# Changing a minibinder against a DUF1653 domain-containing protein

The target, a DUF1653 domain-containing protein: MQPAAGIYRHYKGQRYRVLGTAQHSETMEPLVVYQALYGDFGLWVRPATMFCETVELDGEPLPRFALEQAETTPADDHTASVADREDPQR

The starting design, a 67-residue minibinder: GPEYYRDYPLPLHLPFLDGEVVEVPASPRVDENGEPVEPGSVKLKPKSEAQLQEIIRAVRAAQRARQ

Here is the predicted structure of the unmutated complex.
Amino acid sequence: MQPAAGIYRHYKGQRYRVLGTAQHSETMEPLVVYQALYGDFGLWVRPATMFCETVELDGEPLPRFALEQAETTPADDHTASVADREDPQR
Amino acid sequence: GPEYYRDYPLPLHLPFLDGEVVEVPASPRVDENGEPVEPGSVKLKPKSEAQLQEIIRAVRAAQRARQ
């Protein structure tokens, strides 16, 4: 399973950007690579099955990470320009 | 939590970093504020800003190549 790239909201309220899926070098399992949009903008990985799982909040099922804004620009994103990201001058 | 904690990096293979395995340390079970992280999540600790940007670029390129 491979979640779409884009902006997600964690069920506790914080937002993350899913960049894509990588492969674990030993187990070959897919790992979602995502970045916190708060704090130190830390970069995280987790198994795709766990990223896509459902949690229960007050007895109601909801996604652990809910897609809020898909990033579907395949023709425009082939160059990872510094100017086009959340950090304009690195 | 019952998740494994490792004392040394767990390799993450990013196929667009010249075939080299990026050695990313297994994160502690806590974030930078001392709070427990999500089970199964690992925080990457790039050695430099340049390595961080290379990881981001490689992941995005691999994502596009799968479509």

The site lay mostly on the target's strands. Binder V42 and L44 paired backbone to backbone with target V45 and L43, while the binder's helix covered target L19, G20, V33 and L43. Binder residues 10 to 13 met target H24 and S25, and salt bridges included binder E38 to target R46 and binder K43 to target D40.

All structures, and every verdict on whether a change strengthened, weakened or maintained binding, were computed rather than measured.

## P11N+R64H

Binder P11, in a loop, hydrogen-bonded through its backbone to target S25, and helix residue R64 rested on target P74. The pair was predicted to be tolerated, and the starting design stayed. N11 added a backbone-to-backbone bond with target S25 and H64 still met target P74, but binder L52 left target L43, perhaps offsetting the new bond.

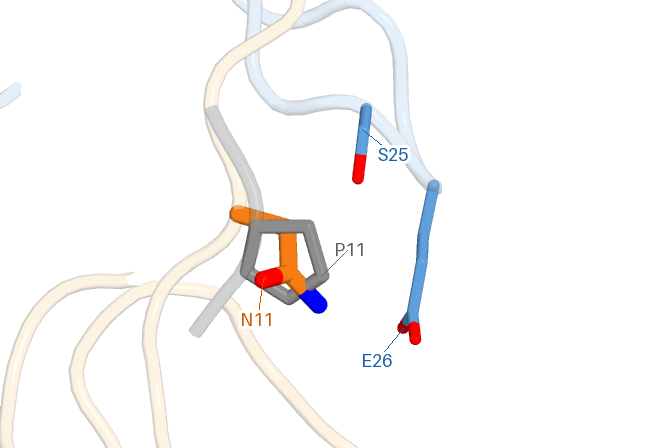
P11N near target S25 and E26, with the old side chain gray, the new one orange and target residues blue. Only one of the repeated predictions is pictured each time, with dashes for its possible hydrogen bonds; the discussion ignores those that don't recur across predictions.

## P15K

P15, in the binder's first strand, had no lasting contact with the target. Predicted affinity was higher, and this mutant became the best design so far.

The pose shifted. K15 paired its backbone with target Q23 and lay against target Q23 and S25. Binder H13 paired with target S25 as binder P11 let go, while binder F16 and R29 reached target A22 and W44, respectively. Proline lacks a backbone NH, so removing it probably allowed strand pairing, which may have mattered more than lysine's charge.

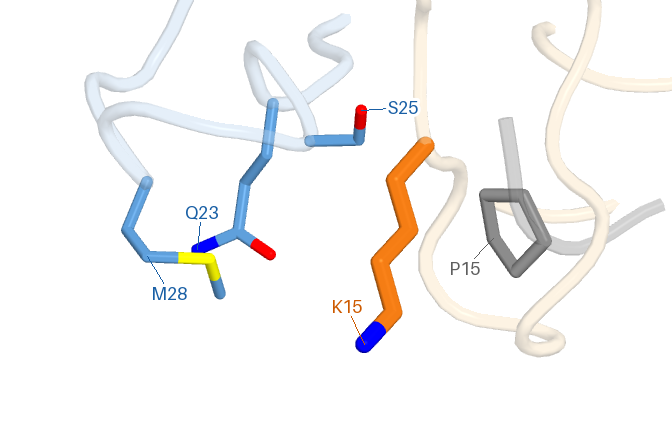
P15K with target Q23, S25 and M28, the old binder superimposed on the new pose.

## R64E+Q67A

Binder R64 leaned on target P74, while terminal Q67 had no regular partner. Predicted binding stayed level, so neither change was kept. Neither new residue held on to the target. Binder Y8 gained target P47, and K15 lost its packing against target Q23 and S25. The contact with target P74 appeared dispensable.

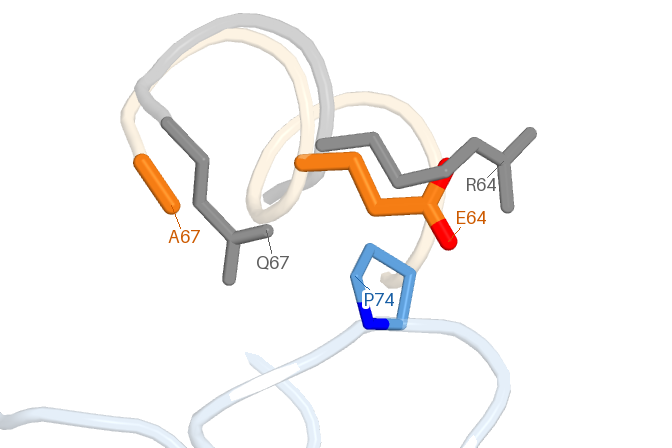
R64E+Q67A with target P74.

## K15R+K43R

Both lysines sat in binder strands, K15 against target Q23 and S25, and K43 against target W44 with a salt bridge to target D40. The arginines were predicted to be neutral and were not adopted. They reproduced the same contacts, plausibly because both residue types offer a long stem and a positive tip.

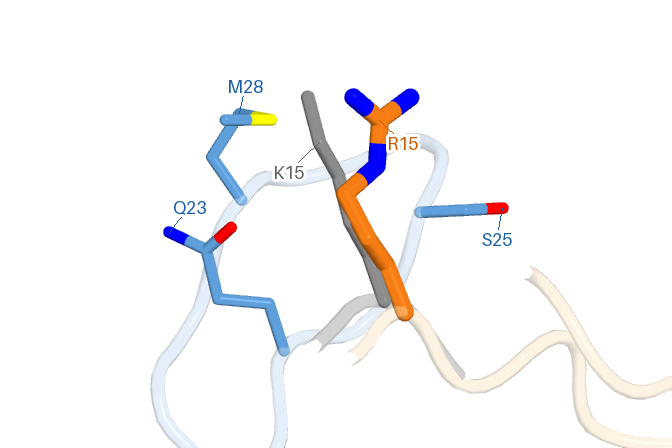
K15R with target Q23, S25 and M28.

## R6M

Binder loop residue R6 only grazed target E29 and M50. Methionine was expected neither to help nor to hurt, and R6 stayed. M6 found no steady partner, although binder P39 now met target M50. The arginine had probably contributed little.

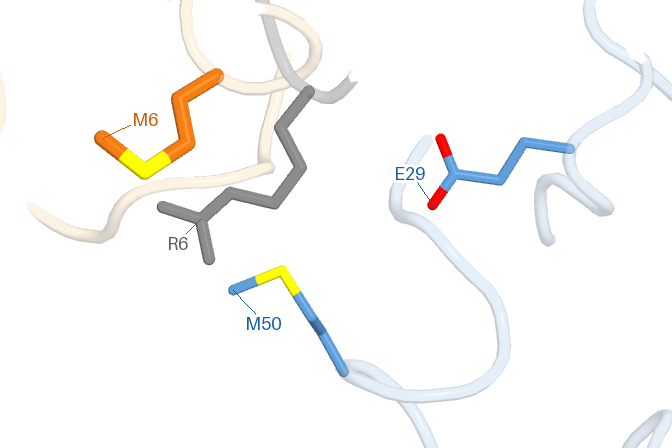
R6M with target E29 and M50.

## L14K+V42N

In the binder's first strand, L14 brushed target A22, Q23 and L31. In its fourth, V42 paired with target V45. The predicted loss was large, and the mutant was discarded.

No reliable bound arrangement emerged, so new contacts could not be read. Lysine may have put a charge beside nonpolar target residues, and asparagine, which favors strands less than valine does, may have weakened the pairing. Either change, or both, could have been responsible.

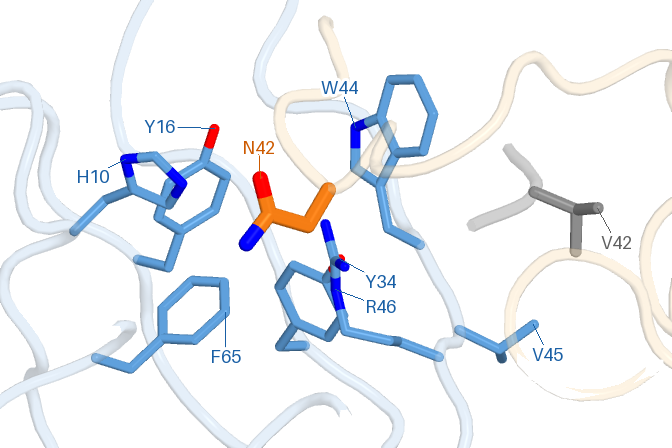
V42N placed on the earlier design's pose, with target H10, Y16, Y34, W44, V45, R46 and F65.

## H13S+R66N

Binder H13 bonded through its backbone to target S25, and R66, near the helix's end, touched and hydrogen-bonded to target Q2. Predicted affinity hardly moved, and the pair was set aside. S13 retained the backbone pairing and made a further hydrogen bond to target S25, while N66 still bonded to target Q2. Binder R6 gained target P47 and M50, and Y8 gained target E29. Smaller polar residues seemed sufficient to preserve the main bonds.

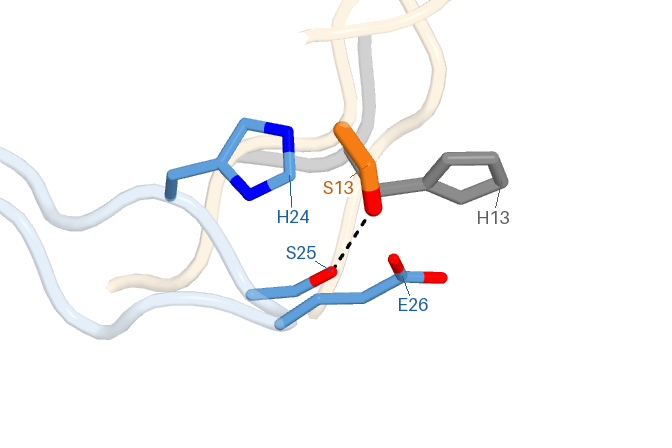
H13S with target H24, S25 and E26.

## V59Q

From the binder's helix, V59 nestled against target L19, G20 and V33. Glutamine was predicted to be tolerated but was not carried forward. Q59 exchanged that packing for a hydrogen bond to the backbone of target T21. Elsewhere the binder gained contacts with target L43, W44 and R46 and lost others with target Q2, A5 and W44. These trades may have roughly cancelled.

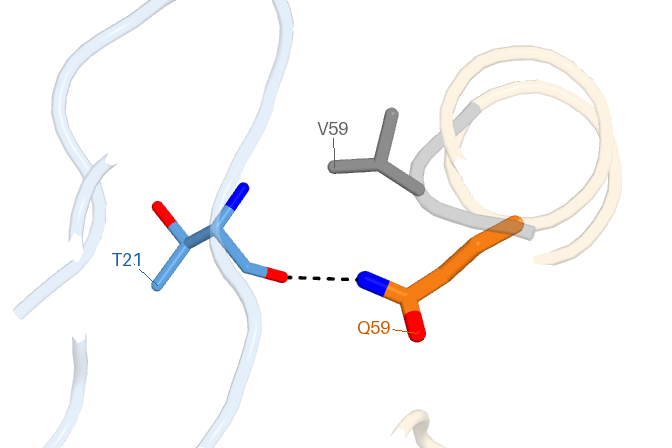
V59Q with target T21, the old binder superimposed on the new pose.

## R29W

Binder R29 reached from a loop to target W44. The mutant was a comparable predicted binder, so arginine remained. Despite its large ring, W29 made no persistent target contact, suggesting that this loop's hold on target W44 was not essential.

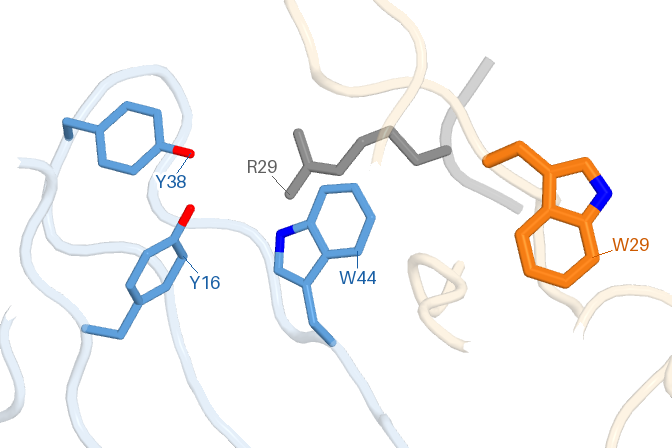
R29W with target Y16, Y38 and W44.

## S41A+V42L

Binder loop residue S41 skimmed target Y34, W44, V45 and R46, and neighboring V42 paired with target V45. Together the changes were predicted to be advantageous, and both joined P15K in the best design so far.

A41 settled against target W44, L42 preserved the backbone pairing, and binder R29 gained a hydrogen bond to target Y38. A more hydrophobic segment probably suited this aromatic patch, though neither change was tested alone.

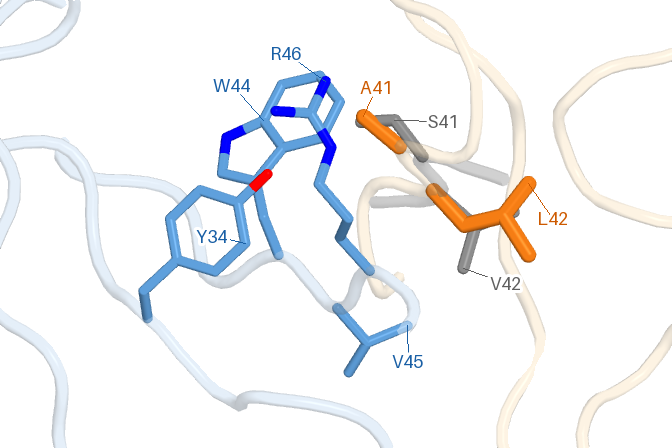
S41A+V42L with target Y34, W44, V45 and R46.

## R60V+Q63E

On the binder's helix, R60 by now made only glancing contact with target L19, and Q63 lay on target A5. The result was a predicted gain, and both changes were carried forward.

V60 remained at the fringe of target L19, E63 met both target A5 and G20, and binder K15 lost its packing on target S25. A closer helix fit or reduced positive charge might have helped, but the two changes could not be separated.

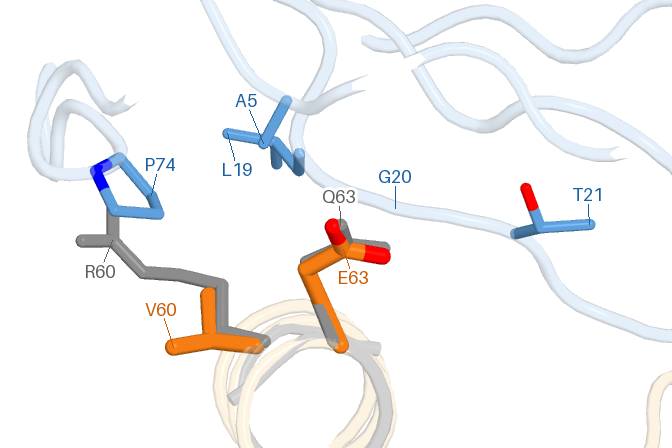
R60V+Q63E with target A5, L19, G20, T21 and P74, the old binder superimposed on the new pose.

## G1L

The binder's first residue, G1, had no stable contact with the target. Leucine was expected to hurt binding and was rejected. L1 also found no partner, and distant binder R66 lost its packing against target Q2. The contacts offered no clear explanation.

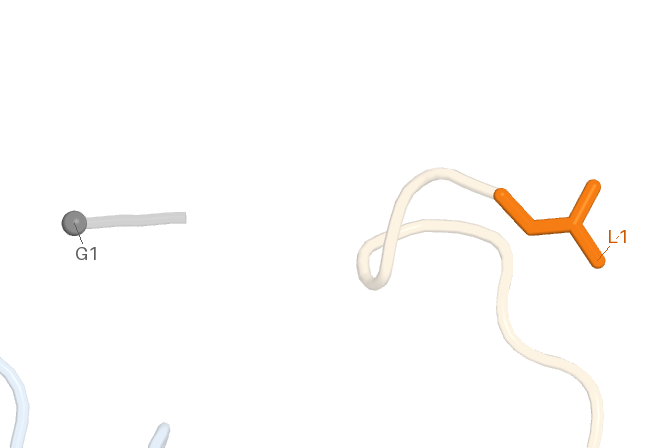
G1L, the old binder superimposed on the new pose, with no target residue near enough to draw.

## K45L

Binder K45, in the loop after the fourth strand, did not consistently engage the target. Predicted binding was essentially unchanged, and lysine was retained. L45 was equally uninvolved, which probably explained why losing the charge mattered little.

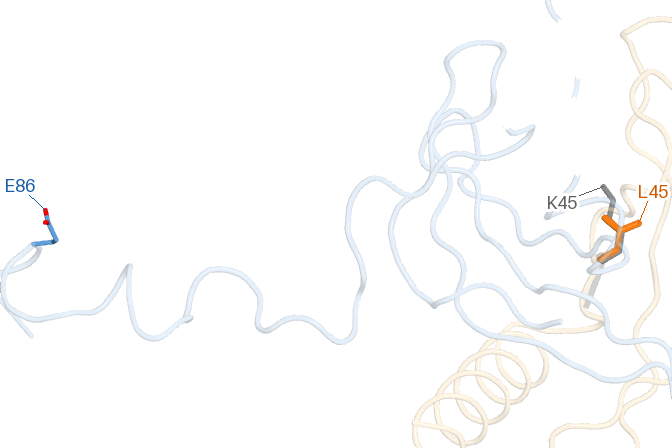
K45L with target E86.

## H13D+E63Q

Binder H13 paired with target S25, and helix residue E63 covered target A5 and G20. This mutant was a poorer predicted binder and was dropped.

D13 kept the pairing but brought a negative charge close to target E26. Q63 retained the contacts of E63, and binder K15 regained packing on target Q23 and S25. Charge repulsion was a plausible cause, although the return to glutamine could also have contributed.

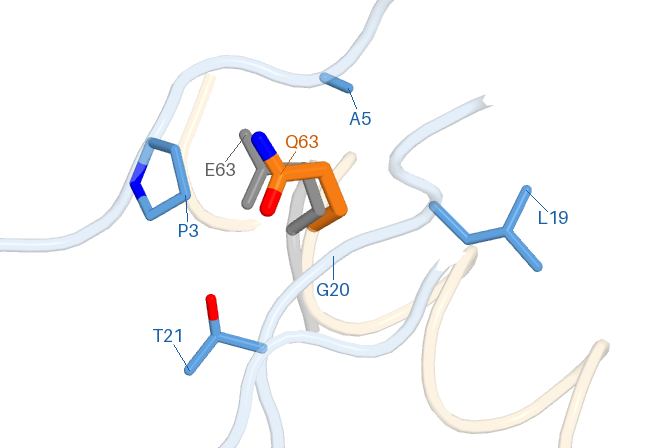
E63Q with target P3, A5, L19, G20 and T21.

## V59I+E63Q

Binder V59 fitted against target L19, G20, T21 and V33, one helical turn from E63 on target A5 and G20. Predicted affinity was lower, so the best design so far stood.

I59 added target A22 to the valine's contacts, and Q63 touched the same residues as E63. The extra methyl group may have crowded the site, although the longer glutamine had been tolerated there. Alternatively, the charge at binder position 63 mattered: both mutants carrying E63Q were predicted losses, but neither isolated it.

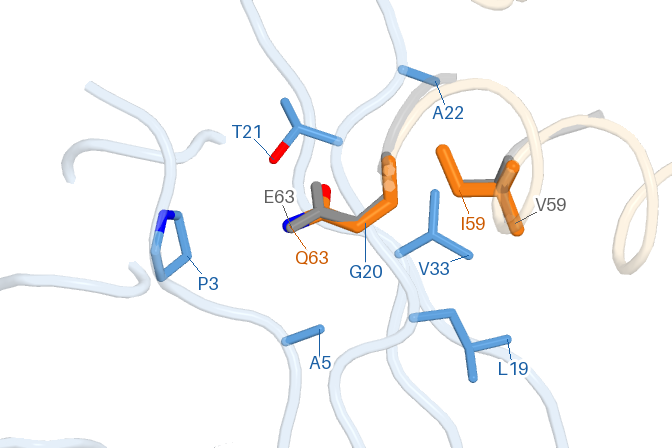
V59I+E63Q with target P3, A5, L19, G20, T21, A22 and V33.

## Q53R

Q53, on the binder's helix, lacked a steady target partner. Arginine made no appreciable difference to predicted binding and was not kept. R53 likewise formed no lasting contact, so the position probably lay outside the working interface.

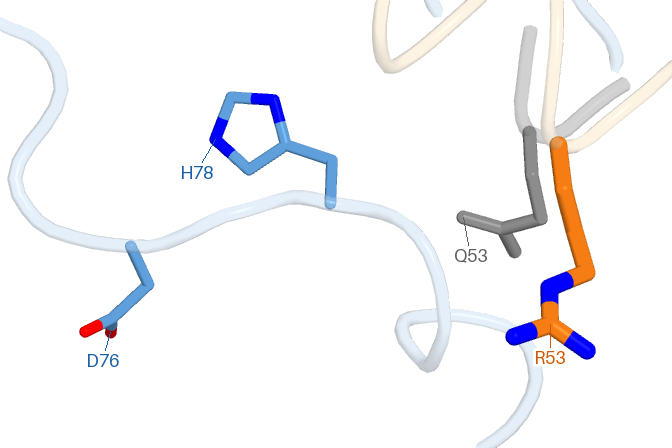
Q53R with target D76 and H78.

## The final design and what this target wants

The best design overall carried P15K+S41A+V42L+R60V+Q63E: GPEYYRDYPLPLHLKFLDGEVVEVPASPRVDENGEPVEPGALKLKPKSEAQLQEIIRAVVAAERARQ

It was a far better predicted binder than the starting design, and its interface was modelled with confidence.

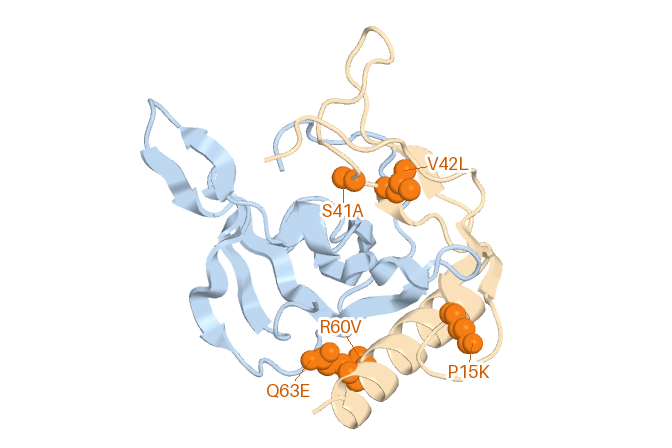
The final complex, with the target pale blue, the binder pale orange and side chains that differ from the start as orange spheres.

The predictions favored backbone pairing in two places: binder positions 13 and 15 with target S25 and Q23, and binder positions 42 and 44 with target V45 and L43. Position 15 appeared to need a backbone NH, with lysine and arginine serving equally. Around the second pairing, the favored binder had A41 together with L42, plus a long positive residue at 43 for target D40 and W44.

On the binder's helix, hydrophobic L52 and I56 covered target L43, and V59 covered the patch around target G20, where glutamine was also tolerated. V60 and E63 were favored as a pair. Binder positions 6, 29, 45 and 53 accepted the replacements tried.

The predictions argued against proline at binder position 15, leucine at position 1, and E63Q combined with either V59I or an aspartate at 13 near target E26. The largest predicted loss came from making binder positions 14 and 42 polar together, so keeping both hydrophobic was the favored choice.